Mutating a nanobody against the iron transporter FeoA

The target is the iron transporter FeoA from Burkholderiales, possibly a single domain of it: MNGAAAAAISLDQLPSHQWATVLDVSRPDEAEERELVLRLTEIGFVPGEVVRIVASGVPGREPLAVRLGHTTFALRRHEAALVRVLPGAAGHG

The starting binder is a nanobody (VHH), numbered sequentially along its chain: QVQLQESGGGLVQAGGSLRLSCAASGYTFSINLMGWYRQAPGKEREFVAAIISDGRTGYADSVKGRFTISRDNAKNTVYLQMNSLKPEDTAVYYCAATVRIGGLRRYWGQGTQVTVSS

Predicted starting complex, target first:
Amino acid sequence: MNGAAAAAISLDQLPSHQWATVLDVSRPDEAEERELVLRLTEIGFVPGEVVRIVASGVPGREPLAVRLGHTTFALRRHEAALVRVLPGAAGHG
Amino acid sequence: QVQLQESGGGLVQAGGSLRLSCAASGYTFSINLMGWYRQAPGKEREFVAAIISDGRTGYADSVKGRFTISRDNAKNTVYLQMNSLKPEDTAVYYCAATVRIGGLRRYWGQGTQVTVSS
Repeated sequence: MNGAAAAAISLDQLPSHQWATVLDVSRPDEAEERELVLRLTEIGFVPGEVVRIVASGVPGREPLAVRLGHTTFALRRHEAALVRVLPGAAGHG
Repeated sequence: QVQLQESGGGLVQAGGSLRLSCAASGYTFSINLMGWYRQAPGKEREFVAAIISDGRTGYADSVKGRFTISRDNAKNTVYLQMNSLKPEDTAVYYCAATVRIGGLRRYWGQGTQVTVSS
């Protein structure tokens, strides 16, 4: 892949079983979501980490089973929406 | 350790262009991702652009189509070409790198000021 641009998307929009790389955890407009951003960062949603939705997703299903590096977490869609990712094939695991 | 040094900031009129550089030194062969973030006065730092070790690039919506990130692997240097600059692009621009040494570690540069006048 020679730097081909892919659209960055929120994690909740990532198709199941597709690898992606975390780019950022967005700052929410509302103060009550700041704690959630800190927790996502503390558990390992940091730029450069690889992620994948590991549960077969019917659109709208919650929680999402998210593999982050070597660990799997359950996230609600509004939590996953705070994580910006770049989809790609490079993160096979 | 990884050290990051930004350069290329300055004052430019709206519609103009600047090219930022970020040179990485130290333990650089494990760099996983390099990117640009910016912080305007009174605002939280925000993502601008990143390039991953496999060459994929990603951009914030506010800069897509105007900014281009690129990398010179021989120099361990990342560039941000900023075209069609707007006053709202005014910020301190920070280079960041993520390095995989066991776990992931983040390193930041000191920042370079970009000021876009109307």

Every structure and outcome below is a computed prediction, and none is a laboratory measurement.

Mutant 1. R56Y in CDR2 and L104F in CDR3 together rank far lower than the starting design, which is the initial baseline. In that design, binder R56 hydrogen bonds to target T21 and to the backbone of L86 and P87, and lies against G88. Binder L104 rests on target V46 and E49. The mutant has no reliable predicted pose, so its new contacts cannot be read. Rigid aromatic rings may fit poorly where more flexible side chains sat, but the loss cannot be assigned to either mutation. Both are discarded.

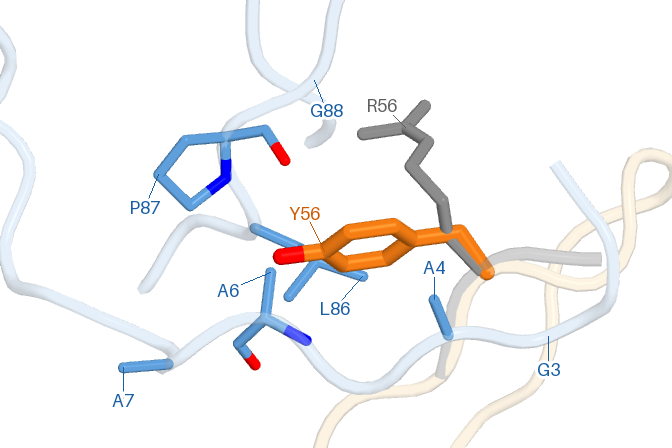
R56Y, laid onto the baseline pose near target L86, P87 and G88, with the old side chain gray, the new one orange and target residues blue. The close-ups each come from a single predicted structure, whose polar contacts are dashed; the text goes by what most predictions agree on, which may be fewer bonds.

Mutant 2. The CDR2 pair R56L and T57D is strongly disfavored by the calculation. Leucine has no side-chain donors to replace the hydrogen bonds of binder R56. Aspartate brings a negative charge to binder position 57, where threonine only grazes the nonpolar target residues A4, A6 and L86. Either change could be costly, and with no dependable pose for the mutant, these remain possibilities. The baseline stands.

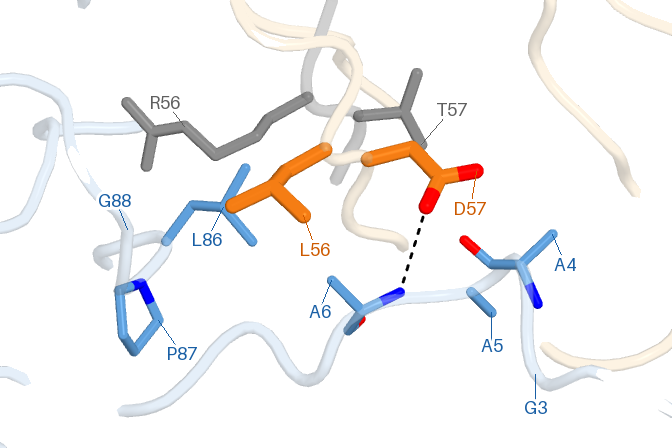
R56L and T57D, with target G3 to A6 and L86 to G88.

Mutant 3. With L104N alone, the modelled interaction gets weaker. The binder's new asparagine still touches target V46, and it hydrogen bonds to E49 where leucine simply packed against it. Elsewhere, binder N32 loses its contact with target G48. A likely reading is that the hydrogen bond does not repay the loss of leucine's nonpolar surface, since an amide and a carboxylate are already well satisfied by water. Leucine stays.

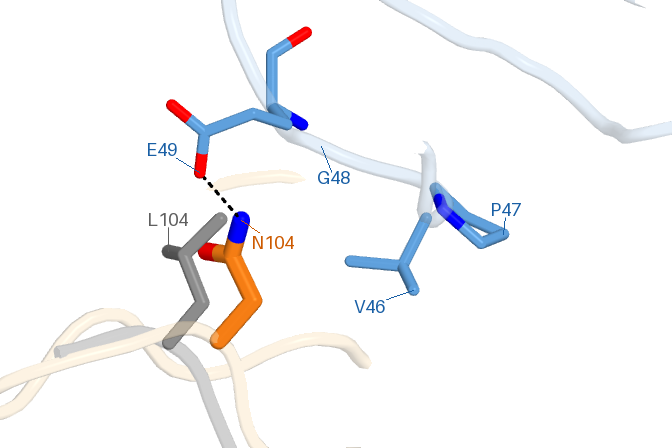
L104N beside target V46, P47, G48 and E49.

Mutant 4. Combining G58I in CDR2 with L104K is expected to hurt badly. Binder G58 makes only glancing contact with target L23 and L86, and isoleucine adds a branched side chain where there was none. Lysine at binder position 104 could in principle pair with target E49, but the prediction settles on no trustworthy arrangement in which to check this. Crowding at 58 and the loss of leucine at 104 are both plausible causes. Neither mutation is kept.

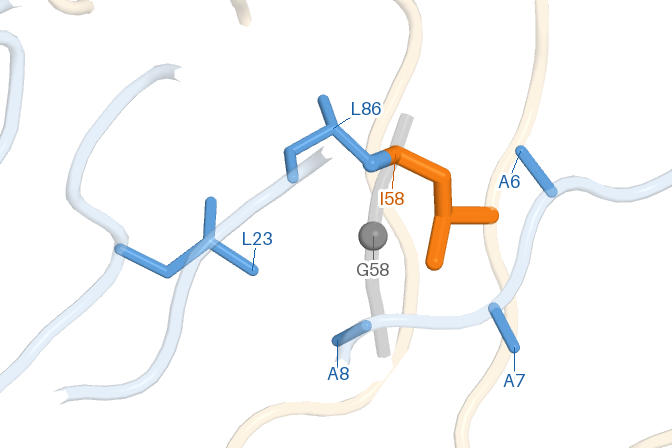
G58I among target A6, A7, A8, L23 and L86.

Mutant 5. N32Y in CDR1, together with G58W, ranks far below the baseline. Binder N32 normally sits against target G48, and G58 lies near target L23 and L86. Both mutations put large rings in place of small residues, which might keep the two surfaces from closing. The mutant cannot be placed on the target with confidence, however, so no particular clash is established. The starting design remains the baseline.

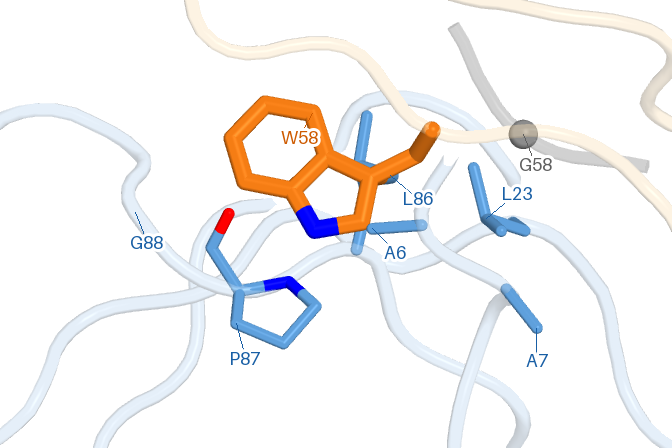
G58W, with target A6, A7, L23 and L86 to G88.

Mutant 6. G55N in CDR2 leaves the ranking about where it was. Binder G55 forms a backbone-to-backbone hydrogen bond with target G3, whereas the asparagine has no persistent contact with the target. That bond therefore seems to contribute little, perhaps because G3 lies near the end of the target chain, where residues are often mobile. The mutation is not carried forward.

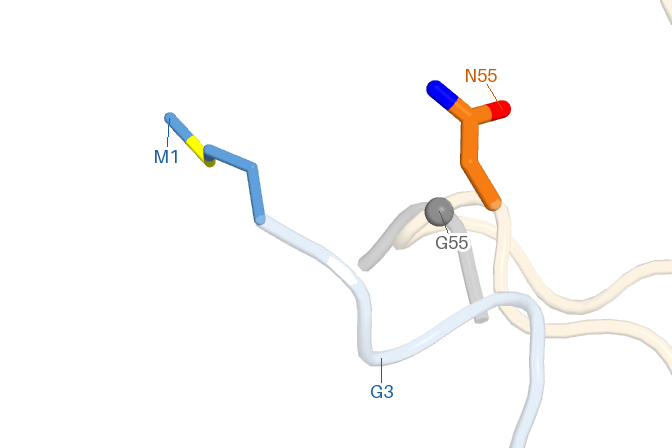
G55N near target M1 and G3.

Mutant 7. R56N, made by itself, is favored by the calculation. The binder's asparagine keeps the hydrogen bond to the backbone of target P87 and packs against L86, while giving up arginine's bonds to T21 and the L86 backbone. Binder I52 gains contact with target G88 and A89, and framework Y37 with target P47. In exchange, binder L104 and R106 lose their contacts with target V46 and P47, respectively. The shorter side chain may let CDR2 settle closer while still offering a donor to the target backbone, something leucine cannot do and tyrosine could do only from much farther out. R56N becomes part of the baseline.

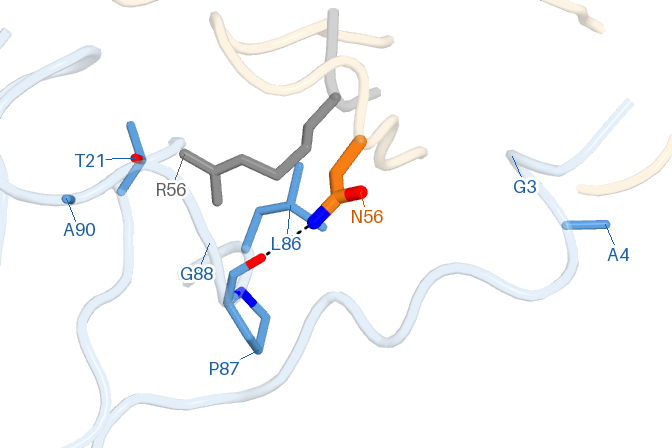
R56N, with target G3, A4, T21, L86, P87, G88 and A90.

Mutant 8. T57R makes no appreciable difference to the modelled interaction. Binder T57 brushes target G3, A6 and L86, and arginine likewise only brushes A6 and L86. Since a much longer, charged residue is accepted without forming new contacts, the side chain probably has access to solvent. The baseline keeps threonine.

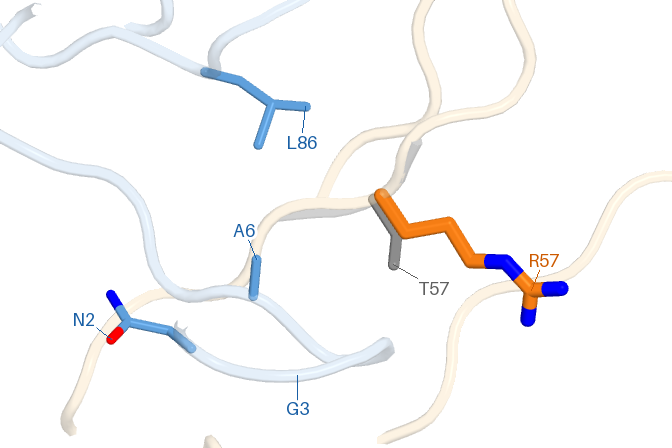
T57R near target N2, G3, A6 and L86.

Mutant 9. When T57I is paired with G58S, the modelled interaction gets much weaker. Locally the changes look attractive: binder I57 forms backbone hydrogen bonds with target A4 and A6, and binder S58 presses on target L86, which glycine hardly reached. But the binder shifts on the target. Framework F47 loses its packing on target D24 and R84, and the salt bridge between binder R100 and target E49 breaks. The local gains appear to come at the expense of the wider fit, although the two mutations cannot be judged separately. Both are dropped.

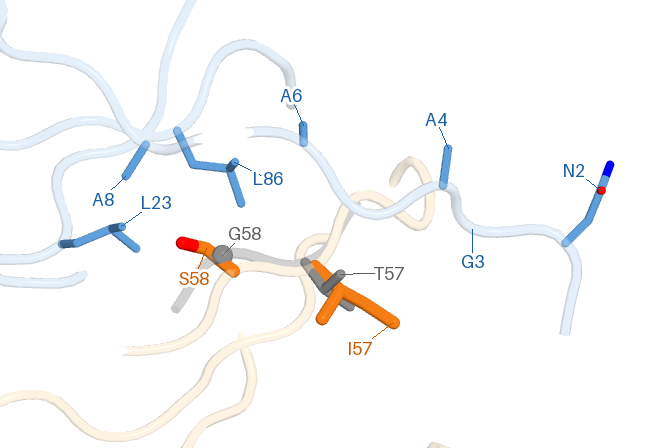
T57I and G58S, with target N2, G3, A4, A6, A8, L23 and L86.

Mutant 10. The calculation disfavors N32I. In the current baseline, binder N32 hydrogen bonds to the backbone of target G48, and isoleucine can only pack there. Binder Y37 also loses contact with target P47, and binder I52 and D54 with target G88. A new salt bridge from binder E44 to target R34 and renewed packing of binder R106 on target P47 do not compensate. The exposed backbone at G48 seems better served by a small polar partner at this position, so asparagine is retained.

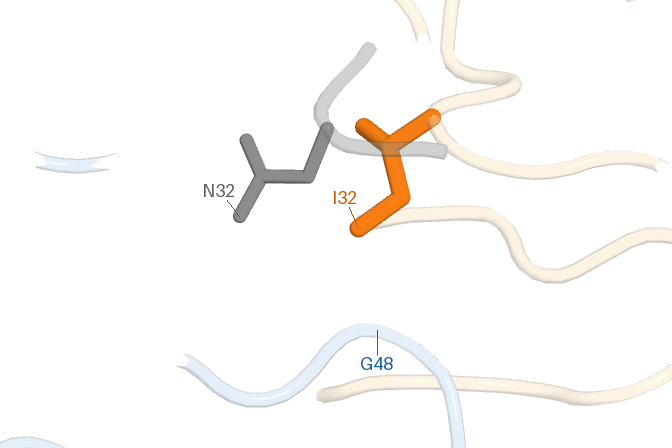
N32I next to target G48.

Mutant 11. G58A with the CDR3 mutation T98I ranks much lower. Binder A58 packs on target L86. Binder I98 keeps threonine's contact with target G48 but cannot make its hydrogen bond to the P47 backbone. Binder N32 and L33 both lose their hold on target G48, and binder F47 leaves target R84. Even a methyl group at 58, or a slightly longer side chain at 98, might push the neighboring residues away, but this pair does not reveal which matters. The baseline is unchanged.

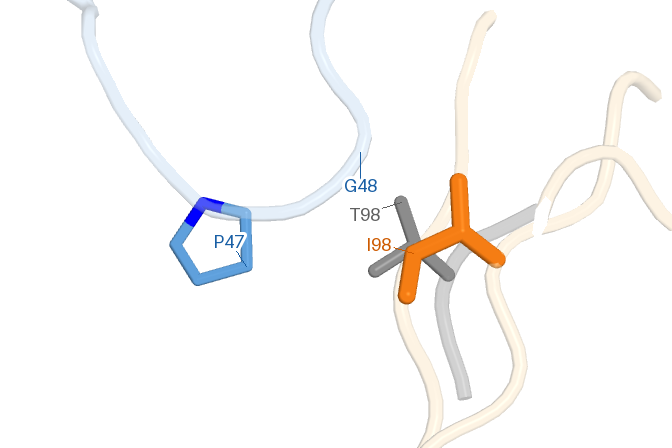
T98I beside target P47 and G48.

Mutant 12. D54L in CDR2 and L104Y in CDR3 are expected to hurt severely in combination. In the baseline, binder D54 lies against target G88 and A89 and hydrogen bonds to the A89 backbone, while binder L104 covers target G48 and E49. Leucine at 54 cannot supply a side-chain hydrogen bond, and tyrosine at 104 needs more room. No credible pose emerges, so contacts cannot explain the result further. Neither mutation is adopted.

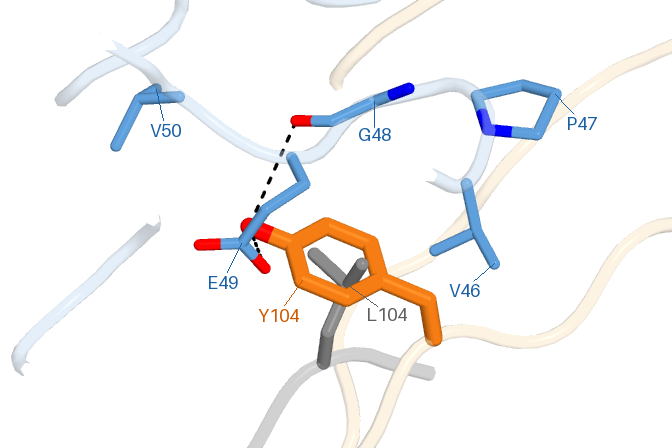
L104Y, with target V46 to V50.

Mutant 13. With T98V, the modelled interaction gets stronger. Valine has nearly the shape of threonine, with a methyl in place of the hydroxyl. Binder V98 thus keeps the packing on target G48 and gives up the hydrogen bond to the P47 backbone, while binder R106 regains contact with target P47. The site appears to suit a compact nonpolar group. This also suggests that the large loss in mutant 11 came from isoleucine's extra length or from G58A, more than from the missing hydroxyl. T98V joins R56N in the baseline.

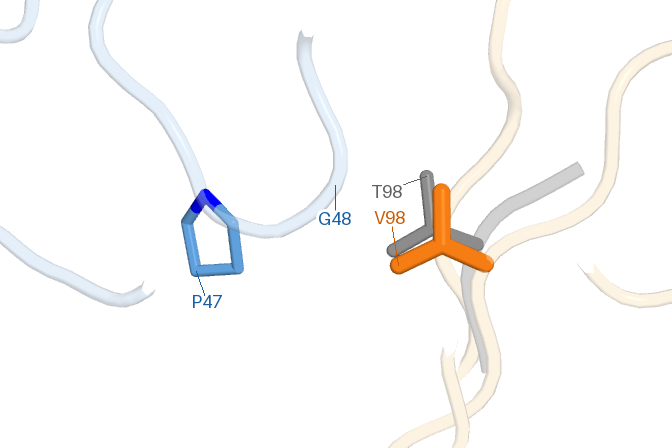
T98V beside target P47 and G48.

Mutant 14. The single mutation G58Y is heavily disfavored. Binder G58 sits just at the edge of contact with target A6, A8 and L86, and with tyrosine there the prediction finds no convincing pose. Here the loss can be assigned to position 58 alone. Isoleucine, tryptophan, serine and alanine at this position also appeared only in mutants that ranked far lower, though always with a second mutation. The simplest inference is that there is little room for a side chain, or that the backbone needs glycine's freedom. Glycine stays.

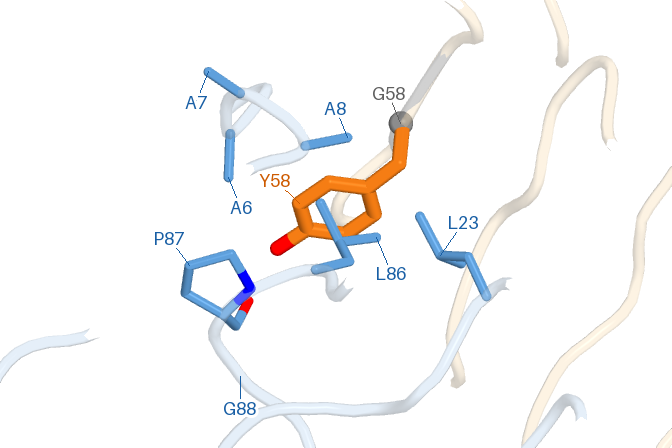
G58Y, laid onto the baseline pose among target A6 to A8, L23 and L86 to G88.

Mutant 15. T28I in CDR1 ranks about level with the baseline. Neither threonine nor isoleucine at this binder position makes lasting contact with the target, so the added nonpolar surface has no partner. Elsewhere, binder Y37 gains packing on target L23 and binder R106 loses it on target P47, with no evident net effect. The mutation is left out.

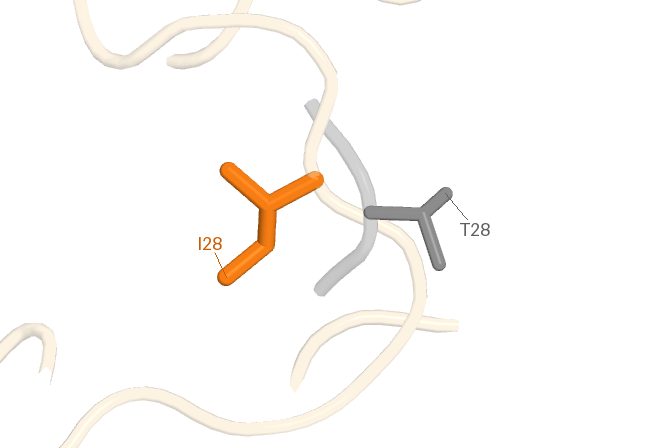
T28I, with no target residue close enough to be drawn.

Mutant 16. D54G and Y59W, both in CDR2, are together expected to help. Glycine gives up the contacts of binder D54 with target G88 and A89. Binder Y59 only skimmed target A8 and R84, but tryptophan lies across target A5, A6 and A7, and its backbone hydrogen bonds to that of A6 and A8. Binder N56 gains a bond to the target A4 backbone, and binder Y37 packs on target L23. Binder F47 gains a backbone hydrogen bond to target D24 while losing contact with R84. A broad indole ring plausibly suits the low, nonpolar surface of a run of alanines, and glycine may help the loop adjust, but neither mutation is tested alone. Both are kept.

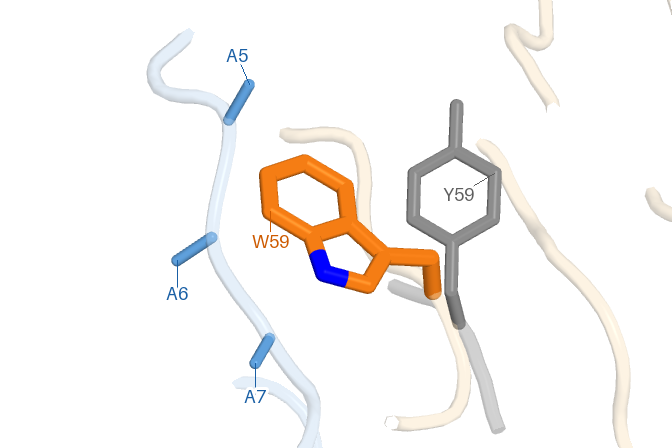
Y59W with target A5, A6 and A7.

Mutant 16 is the best design overall, carrying D54G, R56N, Y59W and T98V. It ranks far higher than the starting design, and its interface is predicted with confidence.

Its sequence is: QVQLQESGGGLVQAGGSLRLSCAASGYTFSINLMGWYRQAPGKEREFVAAIISGGNTGWADSVKGRFTISRDNAKNTVYLQMNSLKPEDTAVYYCAAVVRIGGLRRYWGQGTQVTVSS

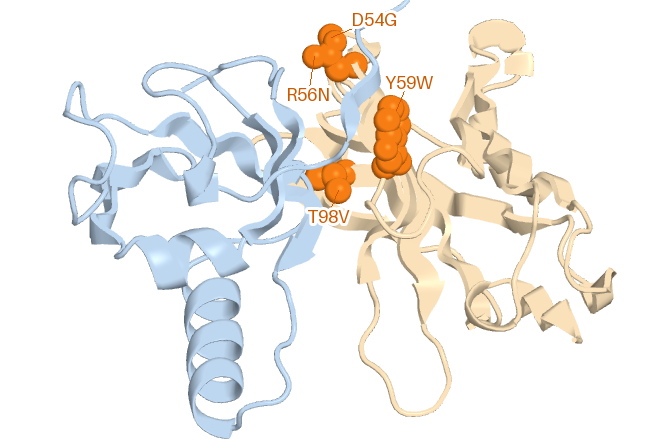
The whole final complex, with the target pale blue, the binder pale orange and the side chains that differ from the start shown as orange spheres.

The predictions favor a binder that meets this target mainly through close packing and hydrogen bonds to its backbone. Along the target's A4 to A8 stretch, they favor backbone pairing by binder T57 and W59, with a broad aromatic side chain at 59, adopted together with glycine at 54. Around target T21 and L86 to G88, binder I52 provides nonpolar packing, and position 56 does best with a short polar asparagine that reaches the backbone of target A4 and P87. The framework also takes part, with binder Y37 and F47 covering target L23, F47 reaching target D24, and E44 resting on target R27.

At the target's V46 to E49 patch, the calculation prefers asparagine at binder position 32 to bond with the G48 backbone, compact valine at 98 and leucine at 104, supported by packing from binder L33 and R106. The main thing to avoid is replacing binder G58. Isoleucine at 32 and asparagine at 104 are also disfavored, and aromatic rings at 32, 56 or 104 are suspect, although they were tried only in pairs. The substitutions tried singly at binder positions 28, 55 and 57 offer no predicted gain.